Mutating an antibody Fv against a HicA family toxin

The target, a bacterial addiction module toxin of the HicA family: MIHHLKNTPVRKLIRALEQDGFQYRKRKGSQRVYRHPDGRRVVIHYYHAKDTLPPGTLKSFLDGTKWNIDDLKRLRLRRTS

The starting Fv: VH: EVQLVESGGGLVQPGGSLRLSCAASGFILGNYALSWVRQAPGKGLEWVSLILRSRSYIYYADSVKGRFTISRDNSKNTLYLQMNSLRAEDTAVYYCARTAILEGGDLDYVWGQGTLVTVSS VL: DIQMTQSPSSLSASVGDRVTITCQASQDDGGPVNWYQQKPGKAPKLLIYDGDKLATGVPSRFSGSGSGTDFTFTISSLQPEDIATYYCQQLSPNQWTFGQGTKVEIK

In silico complex, binder last:
Amino acid sequence: MIHHLKNTPVRKLIRALEQDGFQYRKRKGSQRVYRHPDGRRVVIHYYHAKDTLPPGTLKSFLDGTKWNIDDLKRLRLRRTS
Amino acid sequence: EVQLVESGGGLVQPGGSLRLSCAASGFILGNYALSWVRQAPGKGLEWVSLILRSRSYIYYADSVKGRFTISRDNSKNTLYLQMNSLRAEDTAVYYCARTAILEGGDLDYVWGQGTLVTVSS
Amino acid sequence: DIQMTQSPSSLSASVGDRVTITCQASQDDGGPVNWYQQKPGKAPKLLIYDGDKLATGVPSRFSGSGSGTDFTFTISSLQPEDIATYYCQQLSPNQWTFGQGTKVEIK
């Protein structure tokens, strides 16, 4: 799963969060918190929307989203076969 | 019309087992997070279990861990709760529930009508 | 686990009274808080979500406020049809925990 997103800019990750119903909550420096009404919580660290996330940070992002591979296809983060 | 309909409740002895079903209509059940919530007679609501879109994310209340198993069958558009080692305190009406973001960003919660489980000698 | 402590357990008020119910979460920033109304023999109905947002079709006399660990639900002018039990719920990534409920009756 992480391998499919290594070069994905943060702006695409944020668009996908918003499409999935996450709402921006607060900012502390480079840290931004998104919450979903179902209780999911995502913290994302970046300075510029075109940045990409390091593998460890990307894993933490994905763990917070609870996305599976079908979600990545639905949210246009991975090509459909 | 979006609906959830629970079934499979009934009378069972302590230590017994029962499987509840929650049939969904009007939506694809596998696209949503789903939960079981129970209510003992005359008591409040108690969350029981949660399953996310990914089947890898399943959670239980401490009171039912190891005894209850949530699952879903997307081909039948049905959520299940397998209840084993039943106790008198498991007596309750069991609801299934779904949450979703509506068009326009509003939140929607869909609940079934509930099914009664009675655990008694 | 998250715990939600709801108070009072019951109350009686007159039509037109302001009614206030509180919930205290055991954890700060434990997730959004919802408020439900439940009438006898019926499934719960969502009134307030994410602390202060009114669900579609819910009368404006219902409101919610609070943050952190302290949350408040208010009925600004109690109506006869508001006789019900009210519940708070906090939704974390792995638990959807309810408060104990508040039974509201008319004097």

The site is a mostly basic surface. The target's strands present R25, R35, R40 and R41, with a loop carrying P37 and D38, and K66, D71 and R74 lie further along the chain. At the start, the light chain (LC) forms salt bridges to the strand arginines, the heavy chain (HC) reaches K66 and D71, and both touch the loop. Residues marked HC or LC are the antibody's, numbered sequentially along each chain, and all others are the target's. Every structure here, and every verdict on binding, is computed rather than measured.

HC R55S + LC G30D raises predicted affinity, and both mutations are carried forward. The CDR-L1 glycine only grazes R35, whereas the aspartate forms salt bridges with R25, K26 and R41, although LC D29 loses its own. HC 55 has no steady contact either way, so an acid among basic residues is the likelier cause.

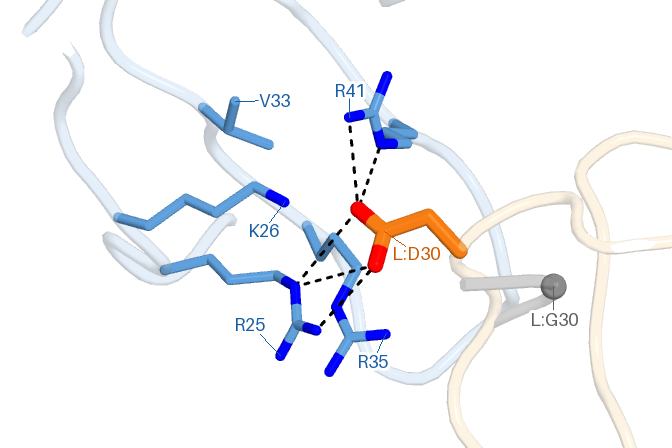
LC G30D near target R25, K26, R35 and R41, with the old side chain gray, the new one orange and target residues blue. The close-ups each come from a single predicted structure, whose polar contacts are dashed; the description keeps to bonds found in a majority of the models.

The predicted effect of HC R53G + HC T99N is detrimental. Glycine gives up the CDR-H2 arginine's salt bridge to D71 and its packing on R74, while asparagine in CDR-H3 loses the threonine's contact with D38. Either loss could matter.

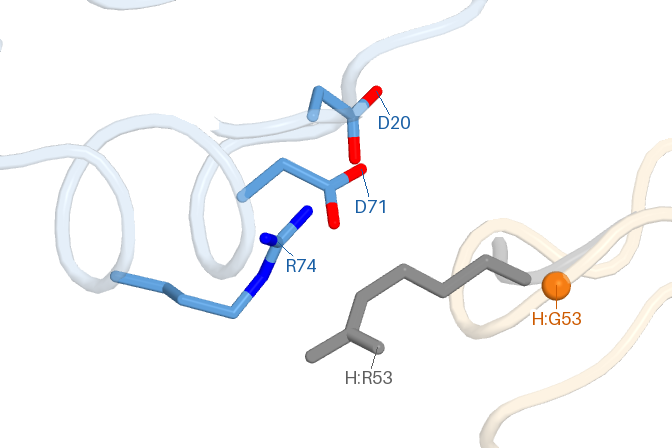
HC R53G with target D20, D71 and R74.

With LC P32F + LC L91V, modelled binding goes up, making this the best design so far. The proline touches only R35, but the phenylalanine spreads across Q23, R25, R35, H36 and P37, plausibly because a flat ring lies well against arginines and proline. The CDR-L3 valine keeps the packing on D38 and adds a backbone hydrogen bond to R35.

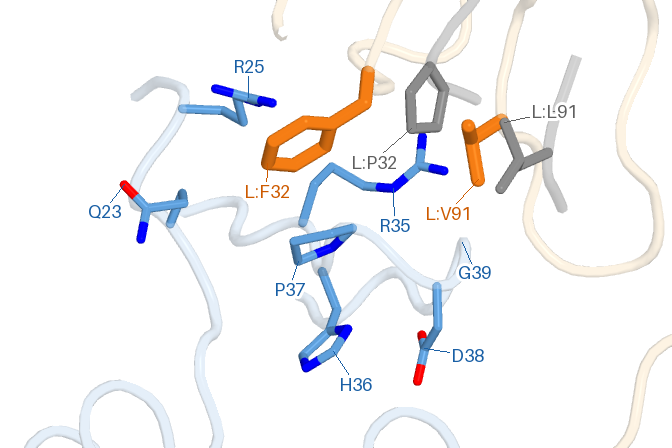
LC P32F + LC L91V with target Q23, R25 and R35 through G39.

HC Y57N + HC T99V + HC L107V improves predicted affinity, and all are kept. HC 57 still packs on K66 and HC 107 on P37. Replacing the threonine hydroxyl with a methyl extends HC 99 from D38 to P37, where HC Y109 now packs too. A snugger nonpolar seat for the proline may explain the gain.

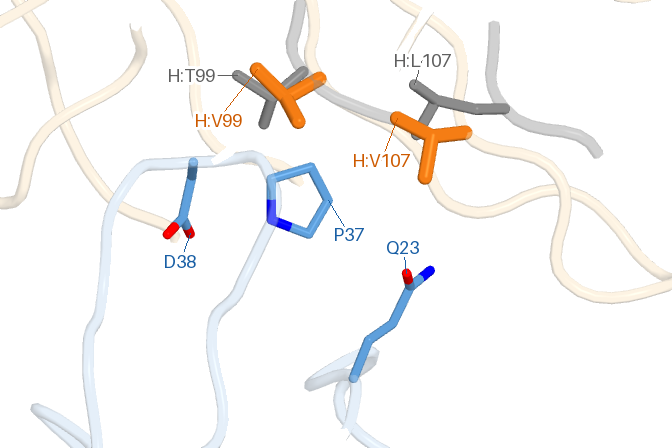
HC T99V + HC L107V with target Q23, P37 and D38.

The computed effect of HC V99E + LC F32I is strongly detrimental. The glutamate hydrogen bonds to the backbone of D38, but puts like charges together and lets go of P37. The isoleucine retains only P37 from the ring's broad footprint.

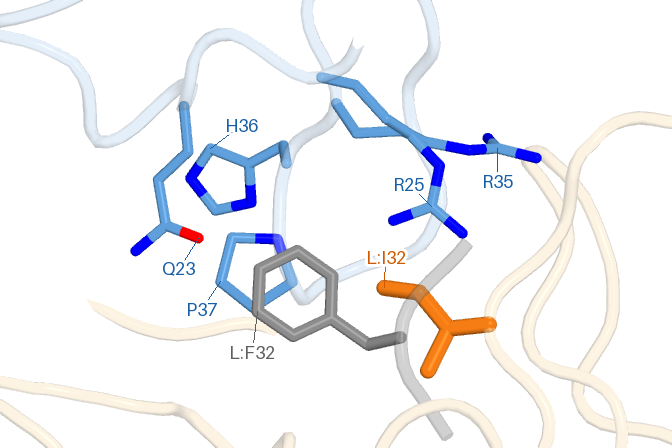
LC F32I with target Q23, R25 and R35 through P37.

HC L52R + HC V99L + LC F32W leaves modelled binding about level with the best design so far, which stays. HC L52 packs on D38, R40 and K66; arginine gains a salt bridge to D38 but sits near the positive R40, perhaps an even trade. The leucine and tryptophan preserve most of their predecessors' packing.

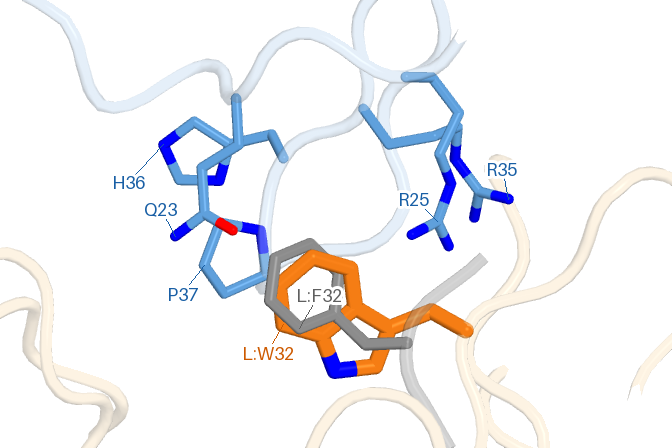
LC F32W with target Q23, R25 and R35 through P37.

Predicted affinity falls sharply with HC R53Y + LC D29Y + LC V91H. HC Y53 exchanges the D71 salt bridge for hydrogen bonds to D20 and R74. LC Y29 loses the aspartate's hold on R35, and the histidine shifts from R35 and D38 to G39. The blame cannot be divided among them.

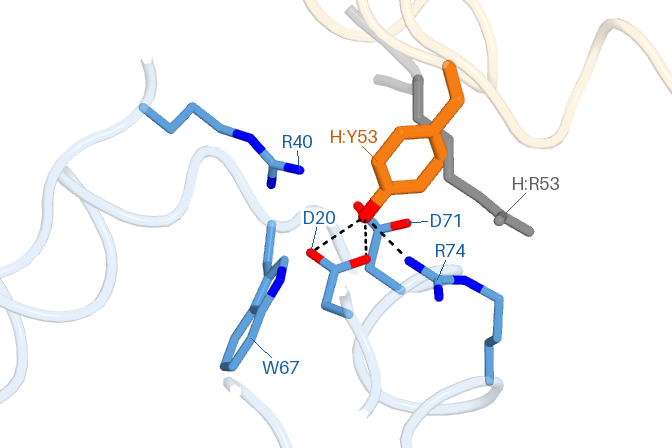
HC R53Y with target D20, R40, D71 and R74.

The effect of HC L52R + HC I101T + LC D29I is predicted to be neutral, so none is kept. The arginine again pairs with D38 beside R40, and the threonine trades P37 packing for a hydrogen bond to the G21 backbone. LC 29 loses R35, but LC D50 picks up that salt bridge, which may compensate.

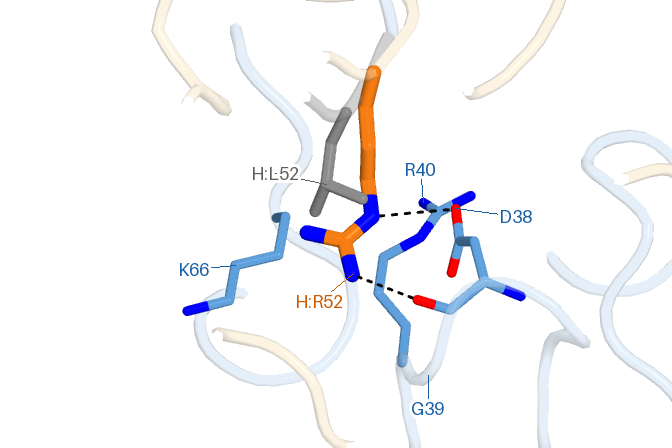
HC L52R with target D38, G39, R40 and K66.

HC R53Y + LC F32L + LC V91Q takes modelled binding far below the best design so far. The tyrosine finds hydrogen bonds to D20, R40 and R74 but leaves D71. The leucine touches only R35, and the glutamine swaps D38 packing for a bond to the P37 backbone. The new hydrogen bonds apparently do not repay what is lost.

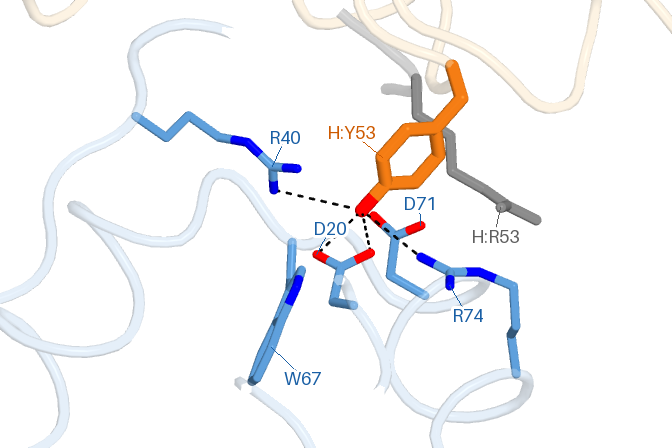
HC R53Y with target D20, R40, D71 and R74.

HC V107H + LC D30Y lowers predicted affinity. The histidine loses P37, as do HC I101 and HC Y109. The tyrosine still touches R25 and K26, but a hydrogen bond replaces the K26 salt bridge. Both the loosened proline seat and the missing charge are plausible costs.

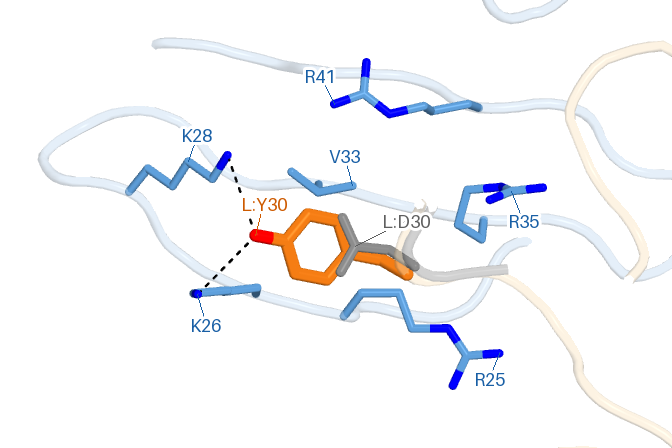
LC D30Y with target R25, K26, R35 and R41.

The modelled effect of HC L52Q + LC G31E is strongly unfavorable. The glutamine bonds to the D38 backbone but no longer packs on D38 or K66. Where glycine brushes R25 and R35, the glutamate makes only a backbone bond to R25, while LC D29 loses its salt bridge and LC F32 slips off R25. A side chain here may disturb CDR-L1.

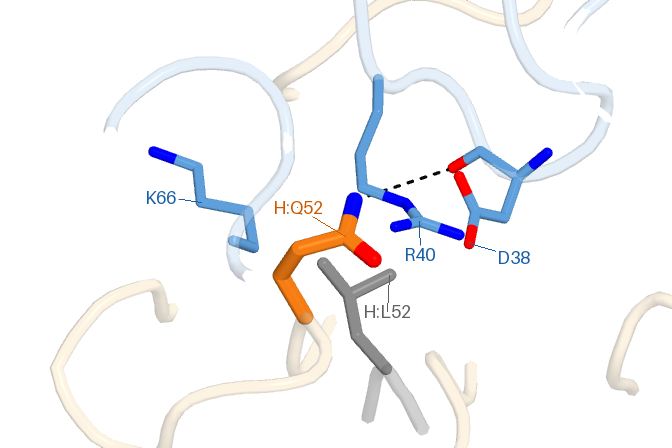
HC L52Q with target D38, R40 and K66.

With HC S54D + HC Y59K + LC G31N, computed binding drops. The aspartate, like the serine, barely reaches K66 and N68, and the lysine loses the tyrosine's faint contact with K66. Filling LC 31 again brings a backbone bond to R25 and again coincides with loss of the LC D29 salt bridge.

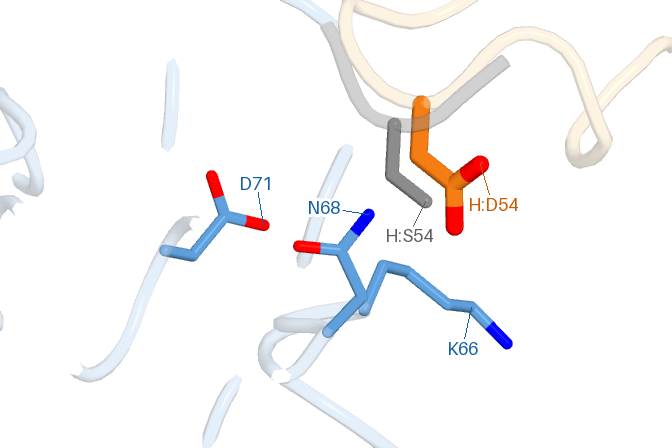
HC S54D with target K66, N68 and D71.

HC Y59Q + LC F32R reduces predicted affinity. The glutamine gives up only a marginal touch on K66. The arginine forfeits all the ring's packing and brings a positive charge close to R25, making it the likelier culprit.

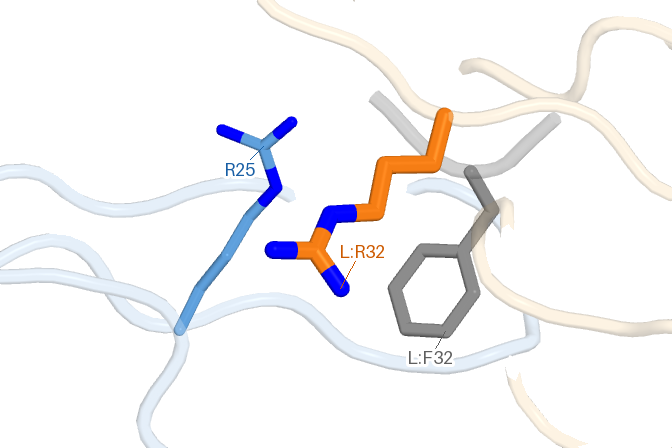
LC F32R beside target R25, with the old binder laid onto the new pose.

The predicted effect of HC A33R + HC R53D + LC V91H is severely detrimental. In CDR-H1, the alanine simply packs on D38; arginine adds a salt bridge but crowds R40, and HC L52 loses both residues. HC D53 leaves D71 and R74, while the histidine keeps the valine's contacts and adds G39. That points toward the HC mutations without isolating either.

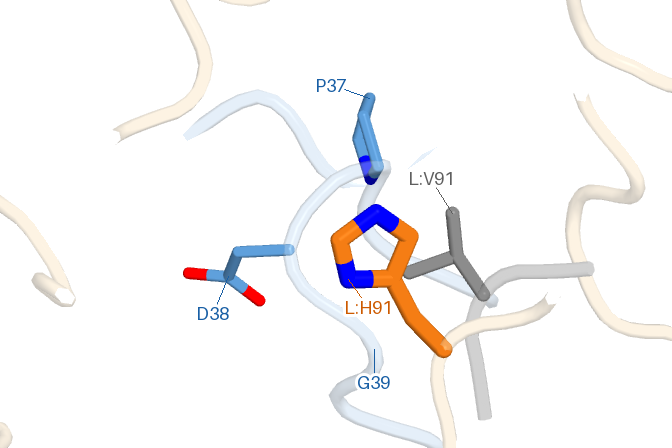
LC V91H with target P37, D38 and G39.

HC L52R + HC V99L + LC F32I holds modelled binding roughly level and is not adopted. The HC mutations behave as before, and the isoleucine packs on just R35 and P37. Since isoleucine and tryptophan fare alike in this background, the earlier collapse with LC F32I probably owed more to HC V99E.

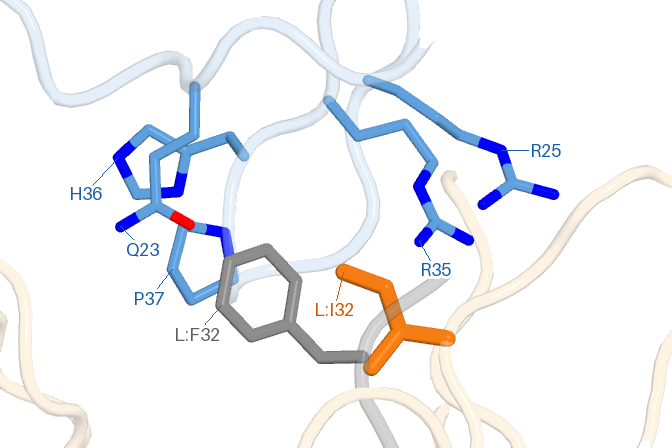
LC F32I with target Q23, R25 and R35 through P37.

Predicted affinity is about unchanged by HC I101V + LC D29I + LC F32I, so the best design so far stands. The valine keeps G21 and P37, LC I29 retains only the backbone bond to R35, and LC I32 covers just R25 and R35. New hydrogen bonds from the HC to N68, K66 and Q23 may offset the losses.

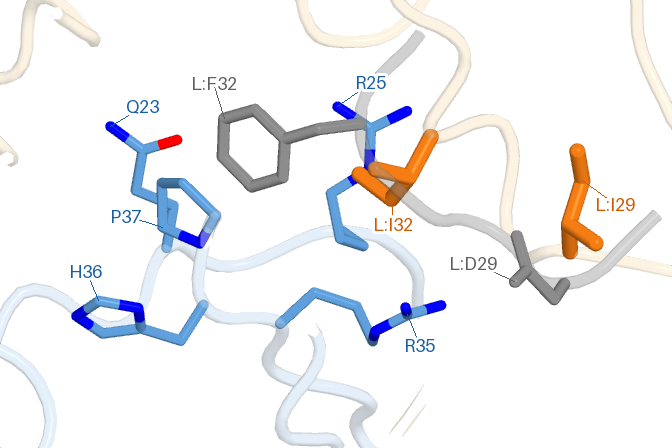
LC F32I + LC D29I with target Q23, R25 and R35 through P37.

The computed effect of HC L29I + HC I101V + HC D108E is favorable, and all are carried forward. HC 29 and HC 108 make no steady contact before or after, and the valine packs on G21 and P37 as the isoleucine does. LC D30 gains packing on R25 and LC P93 on R35, but the mutated residues' own contacts do not explain the improvement.

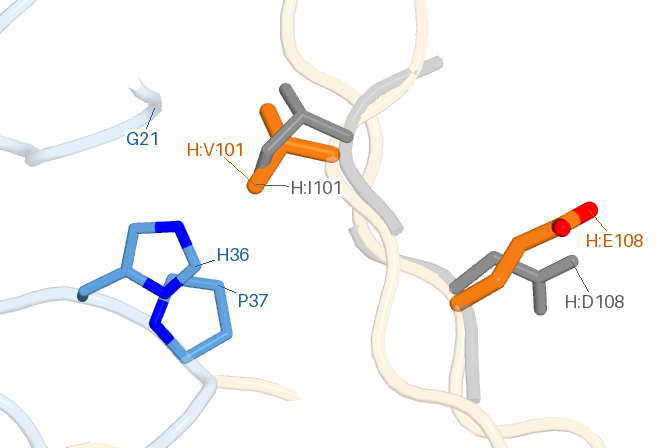
HC I101V + HC D108E with target G21, H36 and P37.

HC V107K + LC D29E puts modelled binding far below the best design so far. Lysine, like histidine before it, loses P37. The glutamate keeps the backbone bond to R35 but not the salt bridge, and neighboring CDR-L1 packing loosens. Because neutral designs also lack that bridge, I suspect the lysine more.

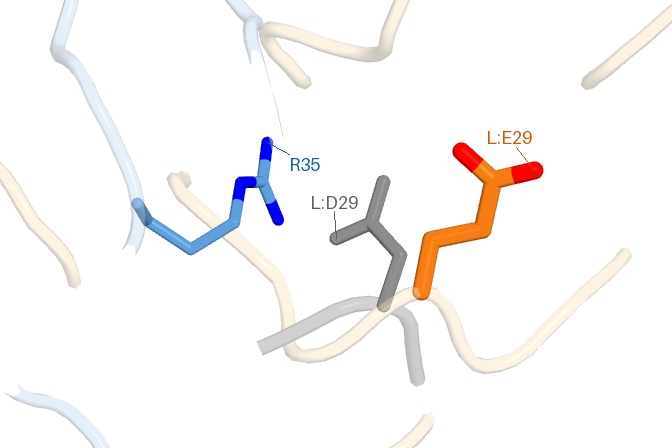
LC D29E with target R35.

The best design overall is therefore the one that added HC L29I + HC I101V + HC D108E. It has a confidently modelled interface and is predicted to bind far better than the start: VH: EVQLVESGGGLVQPGGSLRLSCAASGFIIGNYALSWVRQAPGKGLEWVSLILRSSSNIYYADSVKGRFTISRDNSKNTLYLQMNSLRAEDTAVYYCARVAVLEGGDVEYVWGQGTLVTVSS VL: DIQMTQSPSSLSASVGDRVTITCQASQDDDGFVNWYQQKPGKAPKLLIYDGDKLATGVPSRFSGSGSGTDFTFTISSLQPEDIATYYCQQVSPNQWTFGQGTKVEIK

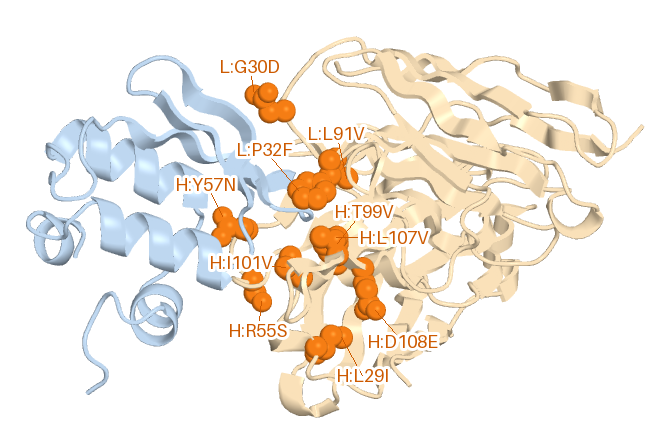
The final complex, with the target pale blue, the binder pale orange and side chains that differ from the start as orange spheres.

Mutations always came in groups, so what this target wants at any one position is an inference. The predictions favor a nonpolar seat for P37 and D38, built from valines at HC 99, 101 and 107 and LC 91, with HC A33, HC L52 and HC Y109 alongside. On the basic strands they favor aspartate at LC 30, supported by LC D29 and LC D50, with glycine at LC 31 and phenylalanine at LC 32. Some designs tolerate leucine at HC 99, arginine at HC 52, threonine at HC 101, isoleucine at LC 29, and tryptophan or isoleucine at LC 32.

They also favor keeping HC R53, since every design replacing it fares worse, although its D71 salt bridge is absent from the final model and seems dispensable. They argue against an acid at HC 99 beside D38, a positive charge at LC 32 beside R25, and larger polar side chains at HC 107 or LC 91. Extra hydrogen bonds are a poor guide here, as they often appear in designs predicted to bind less well.